Mutating a nanobody against a peptidase family U32 C-terminal domain

The target is a peptidase family U32 C-terminal domain-containing protein from Bacillales.

Target sequence: MFGIHGKKTTFDFAGLVLHYDEKKQIVTLQQRNFFKQGDEVEFFGPEIENFTCKIETIWDEKGNELDAARHPLQIVKFKLDQKVYPSNMMRKGK

Starting nanobody, numbered sequentially along the chain: EVQLVESGGGLVQAGGSLRLSCVASGIIIEYRLLAWYRQPPGNERDWVATIDENSIYIADSVKGRFTVSRDNAKNTLYLQMNSLEPEDTATYYCWDNKAKIWGQGTLVTVSS

All structures and binding effects described here come from computational prediction, and none has been measured in a laboratory.

Step 1. The starting design is the first reference. T50S removes a methyl group from a CDR2 threonine that rests against target M89. Predicted affinity is lower, and the reference stays. The variant cannot be placed reliably on the target. Serine keeps the hydroxyl, so the methyl probably matters as a nonpolar partner for the methionine.

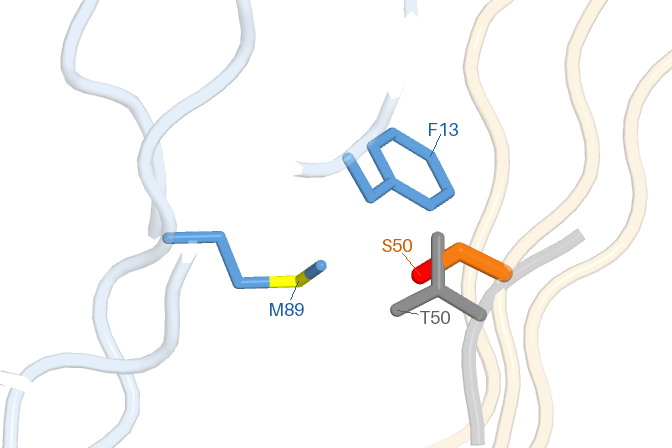
T50S beside target F13 and M89, with the old side chain in gray, the new one in orange and target residues in blue. The close-ups each come from a single predicted structure, whose polar contacts are dashed; the text counts only contacts that most of the models share.

Step 2. E30R+Y31T+N54S+I58Y alters two CDR1 residues with no stable target contact and two in CDR2: N54 grazes target T10, and the backbone of I58 hydrogen-bonds to target R32. Predicted binding is improved, and this variant becomes the reference. Y58 keeps the backbone bond, while R30, T31 and S54 make no lasting contact. The contacts do not explain the gain, and no single mutation can be credited.

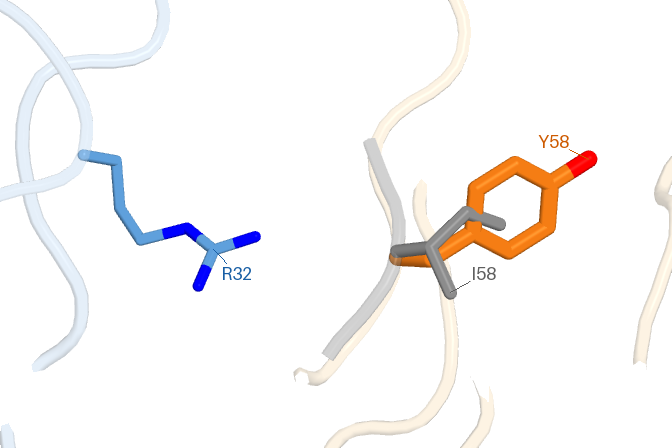
I58Y shown with target R32.

Step 3. L33N+T50S+Y57P+N97R replaces L33 of CDR1 and N97 of CDR3, both against target F44, along with T50 on target M89 and Y57 of CDR2 on target F13. The combination is computed to be strongly unfavorable and is discarded. No dependable binding arrangement emerges. T50S is already unfavorable alone, and the loss of a hydrophobic leucine or the backbone constraint of proline may add to the cost.

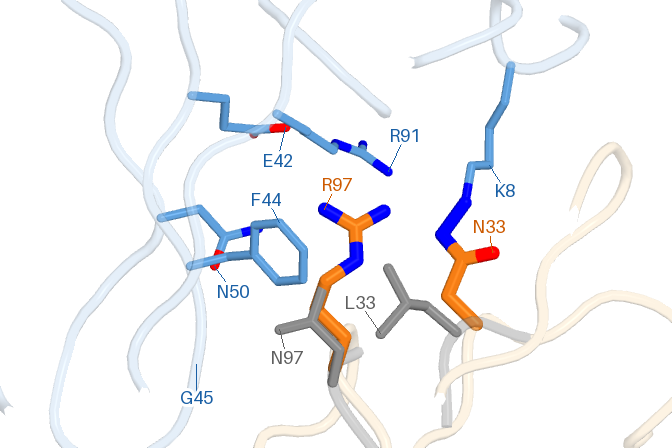
N97R and L33N among target residues including E42, F44, N50 and R91.

Step 4. A99S adds a hydroxyl to a CDR3 residue that has no persistent contact with the target. Predicted affinity is higher, and the mutation joins the reference. S99 does not engage the target either, so the contacts offer no explanation, although an indirect effect on the loop is possible.

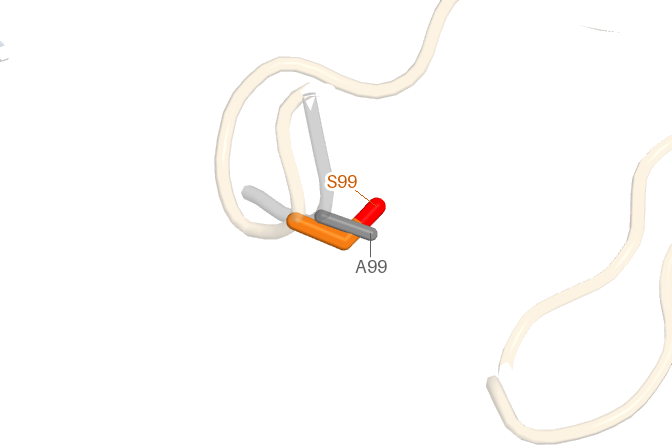
A99S, with no target residue near enough to be drawn.

Step 5. L33G+Y57R+Y58L+N97G removes both side chains that lie against target F44. It also replaces Y57, on target F13, and Y58, whose backbone bonds to target R32. The variant is expected to be a much weaker binder and is not kept. Its position on the target is uncertain. Two glycines could leave F44 uncovered and loosen their loops, but the four effects cannot be separated.

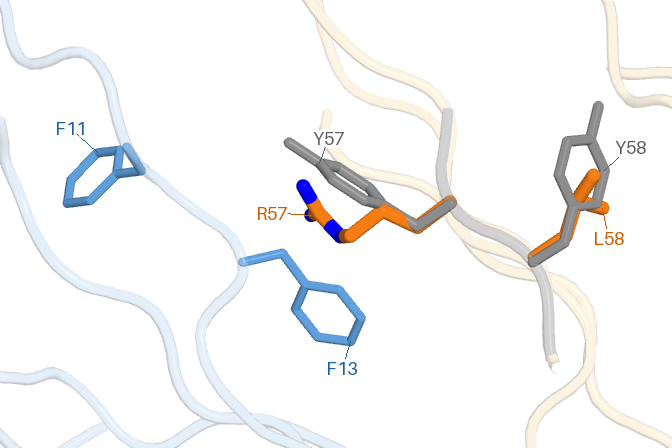
Y57R and Y58L near target F11 and F13, with the variant overlaid on the earlier design's pose.

Step 6. L33A+Y57V+Y58M+N97Y changes the same partners of target F44, F13 and R32, this time shrinking residue 33 while enlarging residue 97. Predicted binding is greatly reduced, and the reference stands. The modelled complex is too uncertain to assign contacts. One possibility is that a large ring at 97 cannot make up for the packing lost at 33, though the CDR2 mutations may contribute.

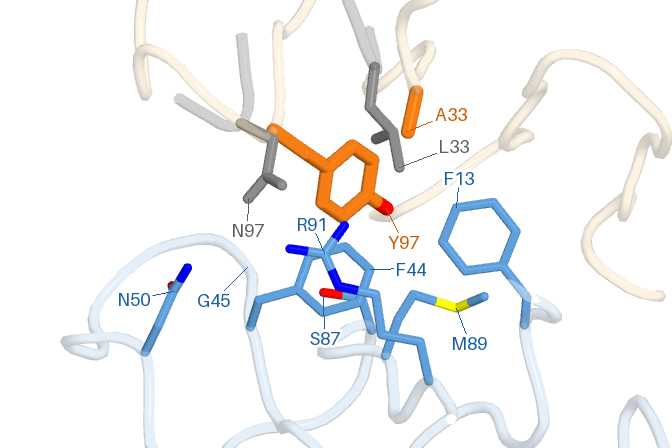
N97Y and L33A with nearby target residues including F44, G45, M89 and R91.

Step 7. S55G removes the side chain of a CDR2 serine that makes no regular contact with the target. The mutation is predicted to be helpful and is carried into the reference. G55 makes no stable contact itself, but binder T50 now also packs against target F13, and binder S54 hydrogen-bonds to the backbone of target F11. Glycine allows backbone angles that other residues disfavor, which may let the loop settle closer to the target.

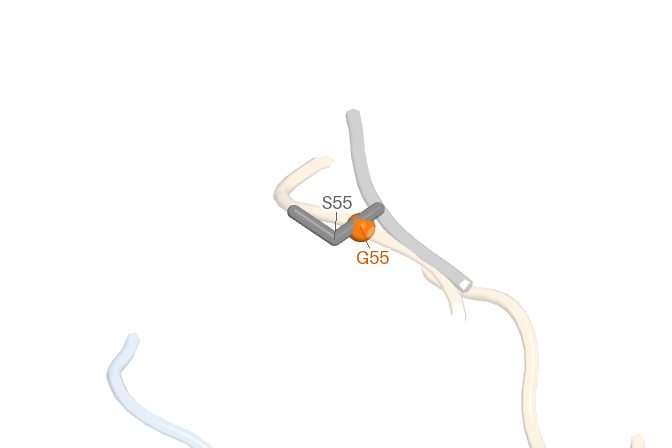
S55G, with no target residue within drawing distance.

Step 8. E53S+Y57I+Y58Q+K100I changes three CDR2 residues that meet target F11, F13 and R32, respectively. It also replaces K100 of CDR3, which hydrogen-bonds to target N50 and to the backbone of target G45 and I48. Predicted affinity is far lower, and the set is dropped. No trustworthy pose is found. Isoleucine cannot reproduce the lysine's hydrogen bonds, a plausible cause that this step does not isolate.

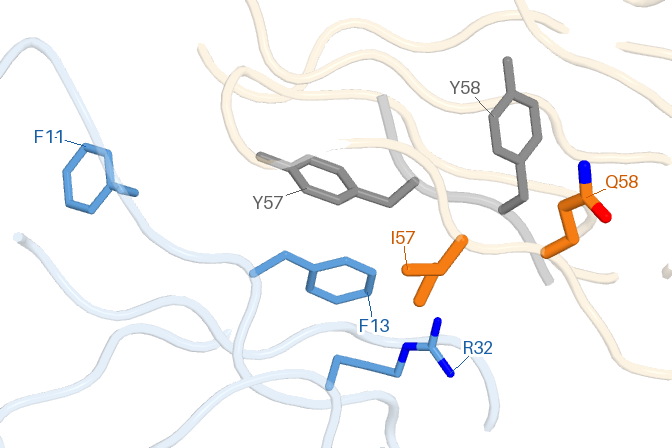
Y57I and Y58Q beside target F11, F13 and R32.

Step 9. L33Y puts a larger, aromatic side chain in place of the leucine on target F44. It is predicted to be very harmful, so L33 stays. Y33 still touches F44 and also reaches target R91, but binder T50 loses its packing against target F13 and M89. The ring seems too bulky for the site, gaining a contact while pushing a neighboring patch apart.

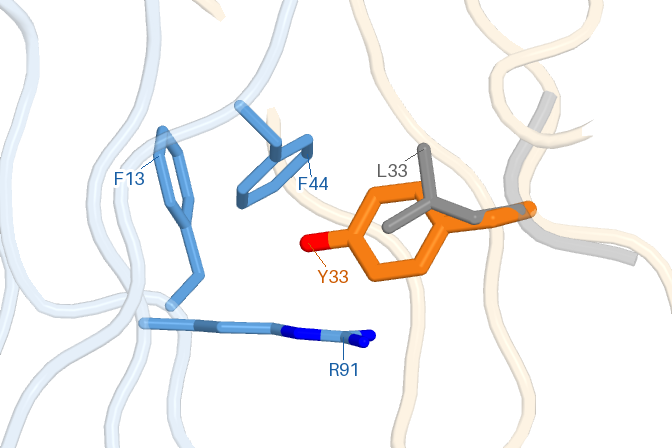
L33Y with target F13, F44 and R91.

Step 10. K100I, now alone, replaces the lysine that bonds to target G45, I48 and N50. The variant is expected to be a far weaker binder, and K100 is retained. The nanobody no longer takes up a well-defined position. Lysine's long chain can carry a hydrogen-bond donor to backbone carbonyls, whereas isoleucine is shorter and nonpolar. That loss could be enough to account for step 8.

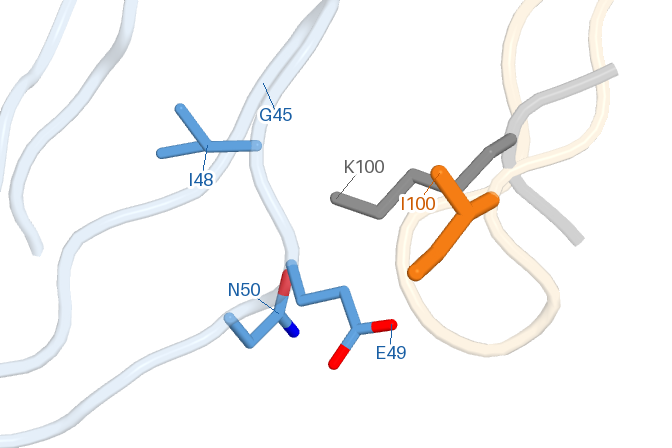
K100I next to target G45, I48, E49 and N50.

Step 11. N97S shortens the CDR3 asparagine that lies against target F44. The change is computed to be highly unfavorable and is not adopted. S97 only brushes the phenylalanine. Although asparagine is polar, its flat amide can pack against an aromatic ring, and serine probably lacks the reach to do the same.

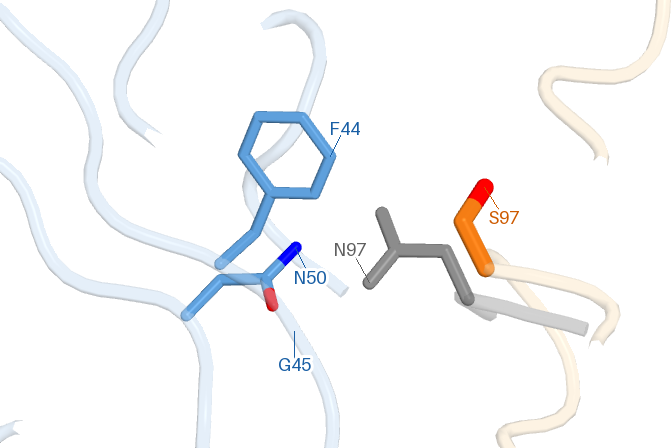
N97S alongside target F44, G45 and N50.

Step 12. Y57H exchanges the tyrosine on target F13 for a smaller, more polar ring. Predicted binding is essentially unchanged, and the reference keeps Y57. H57 packs against F13 as well, which suggests that this contact needs neither the hydroxyl nor the full size of tyrosine.

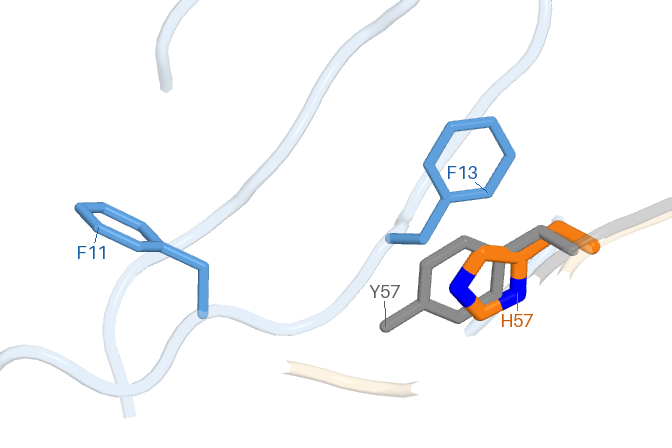
Y57H near target F11 and F13.

Step 13. T50N puts an amide in place of the threonine that now contacts both target F13 and M89. Predicted affinity is much lower, and T50 remains. Binder N50 only skims target F44 and M89, and a new salt bridge between binder D52 and target R91 does not compensate. As with serine, the likely problem is a more polar side chain facing a hydrophobic patch.

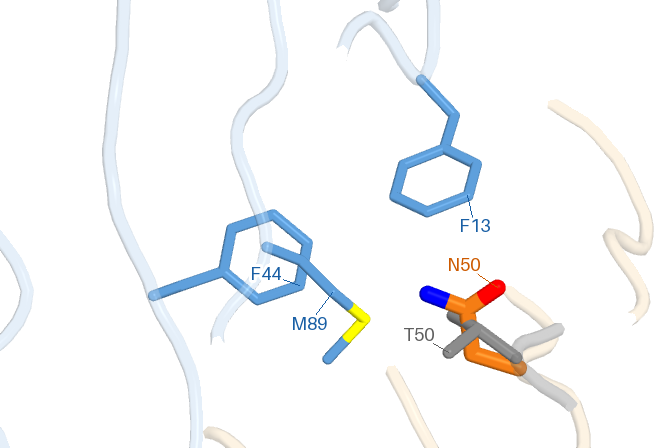
T50N among target F13, F44 and M89.

Step 14. L33I+S54T+Y57F+W95Y makes four conservative exchanges. L33 touches target F44, S54 bonds to the backbone of target F11, Y57 meets target F13, and W95 of CDR3 covers target G45 and P46. Predicted binding is sharply reduced, and the reference is kept. Without a reliable model of the complex, the cause is unclear. Chemically similar residues still differ in shape, which may matter at closely packed sites.

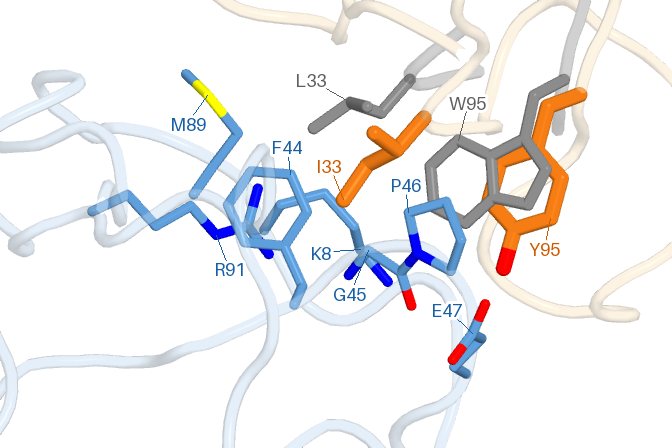
W95Y and L33I with target residues including F44, G45, P46 and M89.

Step 15. W95L replaces the broad ring over target G45 and P46 with a smaller aliphatic group. The mutation is predicted to be severely harmful and is left out. L95 touches only P46. Binder W47 loses its packing with target R32 and its backbone bond to target S87, and binder T50 leaves target F13. New contacts from binder D52, S54 and Y57 to target R91, T10 and F11, respectively, do not offset this. Such widespread changes suggest that W95 helps set how the whole nanobody sits.

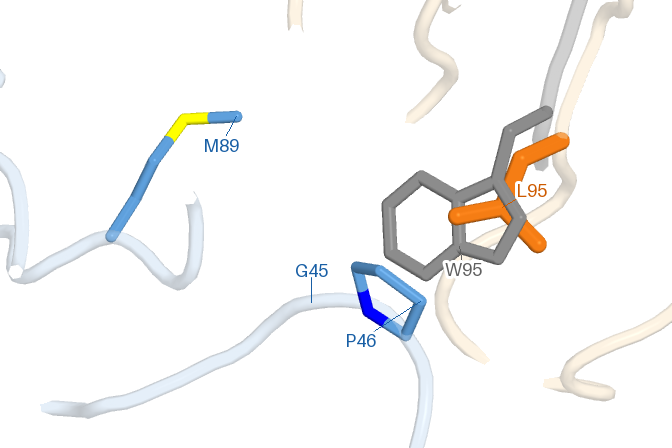
W95L beside target G45, P46 and M89.

Step 16. Y57E introduces a negative charge where tyrosine rests on target F13. It is predicted to be harmless but brings no clear gain, so Y57 stays. E57 maintains the F13 contact and forms a salt bridge with target R32. Its methylene groups may supply enough packing, while the cost of stripping water from the charges may cancel the benefit of pairing them.

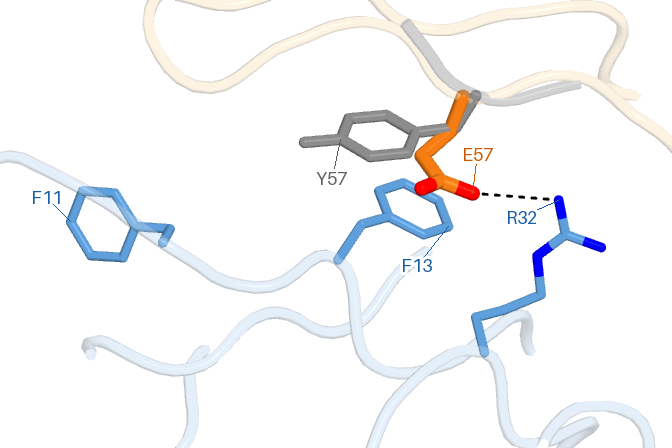
Y57E with target F11, F13 and R32.

Step 17. T50G removes the side chain that packs against target F13 and M89. This is computed to be very unfavorable, and the threonine is kept. G50 has no stable target contact, and binder W47 loses its packing with target R32. Together with the serine and asparagine results, this suggests that the site needs threonine's compact branch and methyl group.

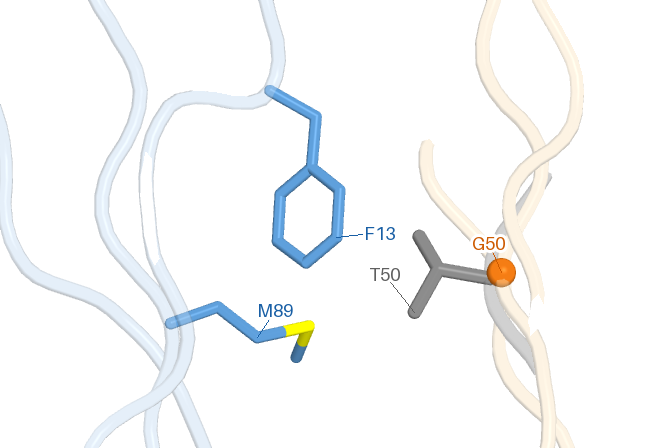
T50G next to target F13 and M89.

Step 18. N97V swaps the asparagine on target F44 for a branched hydrophobic residue. Predicted affinity is far lower, and N97 is retained. The variant has no convincing placement on the target. Valine and serine are both shorter than asparagine and lack its amide, so reach and shape appear to matter more here than hydrophobicity.

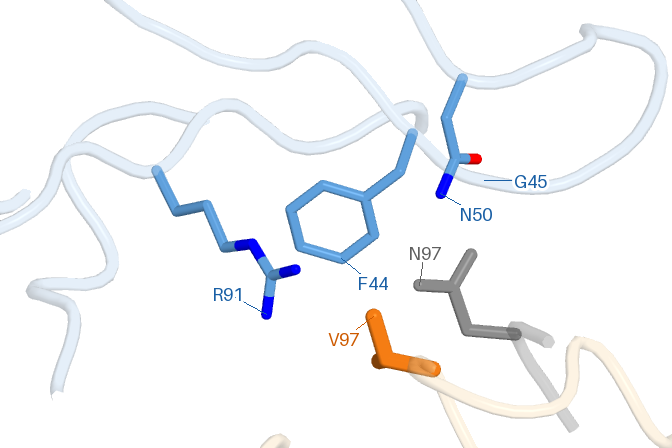
N97V among target F44, G45, N50 and R91.

The best design is the reference established in step 7, carrying E30R+Y31T+N54S+S55G+I58Y+A99S. It is expected to be a much stronger binder than the starting nanobody, and its interface is predicted with confidence.

Final sequence: EVQLVESGGGLVQAGGSLRLSCVASGIIIRTRLLAWYRQPPGNERDWVATIDESGIYYADSVKGRFTVSRDNAKNTLYLQMNSLEPEDTATYYCWDNKSKIWGQGTLVTVSS

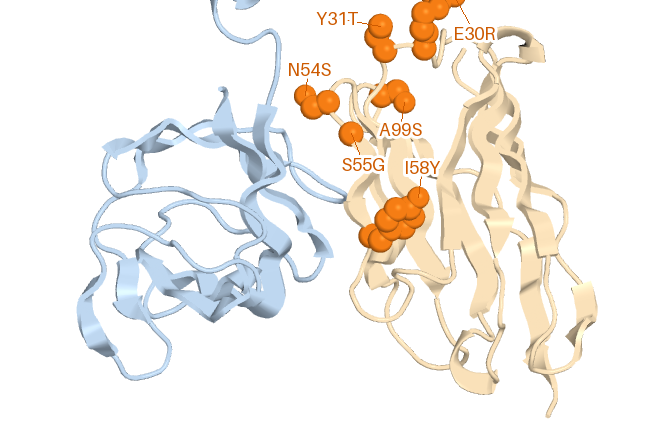
The whole final complex, with the target in pale blue, the binder in pale orange and side chains that differ from the start as orange spheres.

The predictions favor a binder that fits closely around target F44, G45 and P46 and the hydrophobic patch of F13 and M89. On the binder, this means a broad tryptophan ring at 95, a moderately sized leucine at 33, an asparagine at 97 and a compact threonine at 50. At 100 they favor lysine, which can donate hydrogen bonds to target N50 and the backbone of target G45 and I48.

The nanobody framework also carries part of the modelled interface. Y37 and W102 lie against target P46, Y37 and W47 hydrogen-bond to target S87, W47 packs against target F13, L16, R32 and M89, and D60 pairs with target Q30 and R32. These framework positions are never mutated, so their importance is inferred from contacts alone.

Binder position 57 is more permissive, with tyrosine, histidine and glutamate all covering target F13 about equally well. The predicted gains come from outside the tightly packed center: glycine at 55, serine at 99 and, as a group, R30, T31, S54 and Y58. The predictions argue against shrinking binder residues 95 or 97, putting a bulky ring at 33, giving up the methyl-bearing branch at 50 or placing a nonpolar side chain at 100. They also favor preserving the existing packing over trading it for a new contact or salt bridge.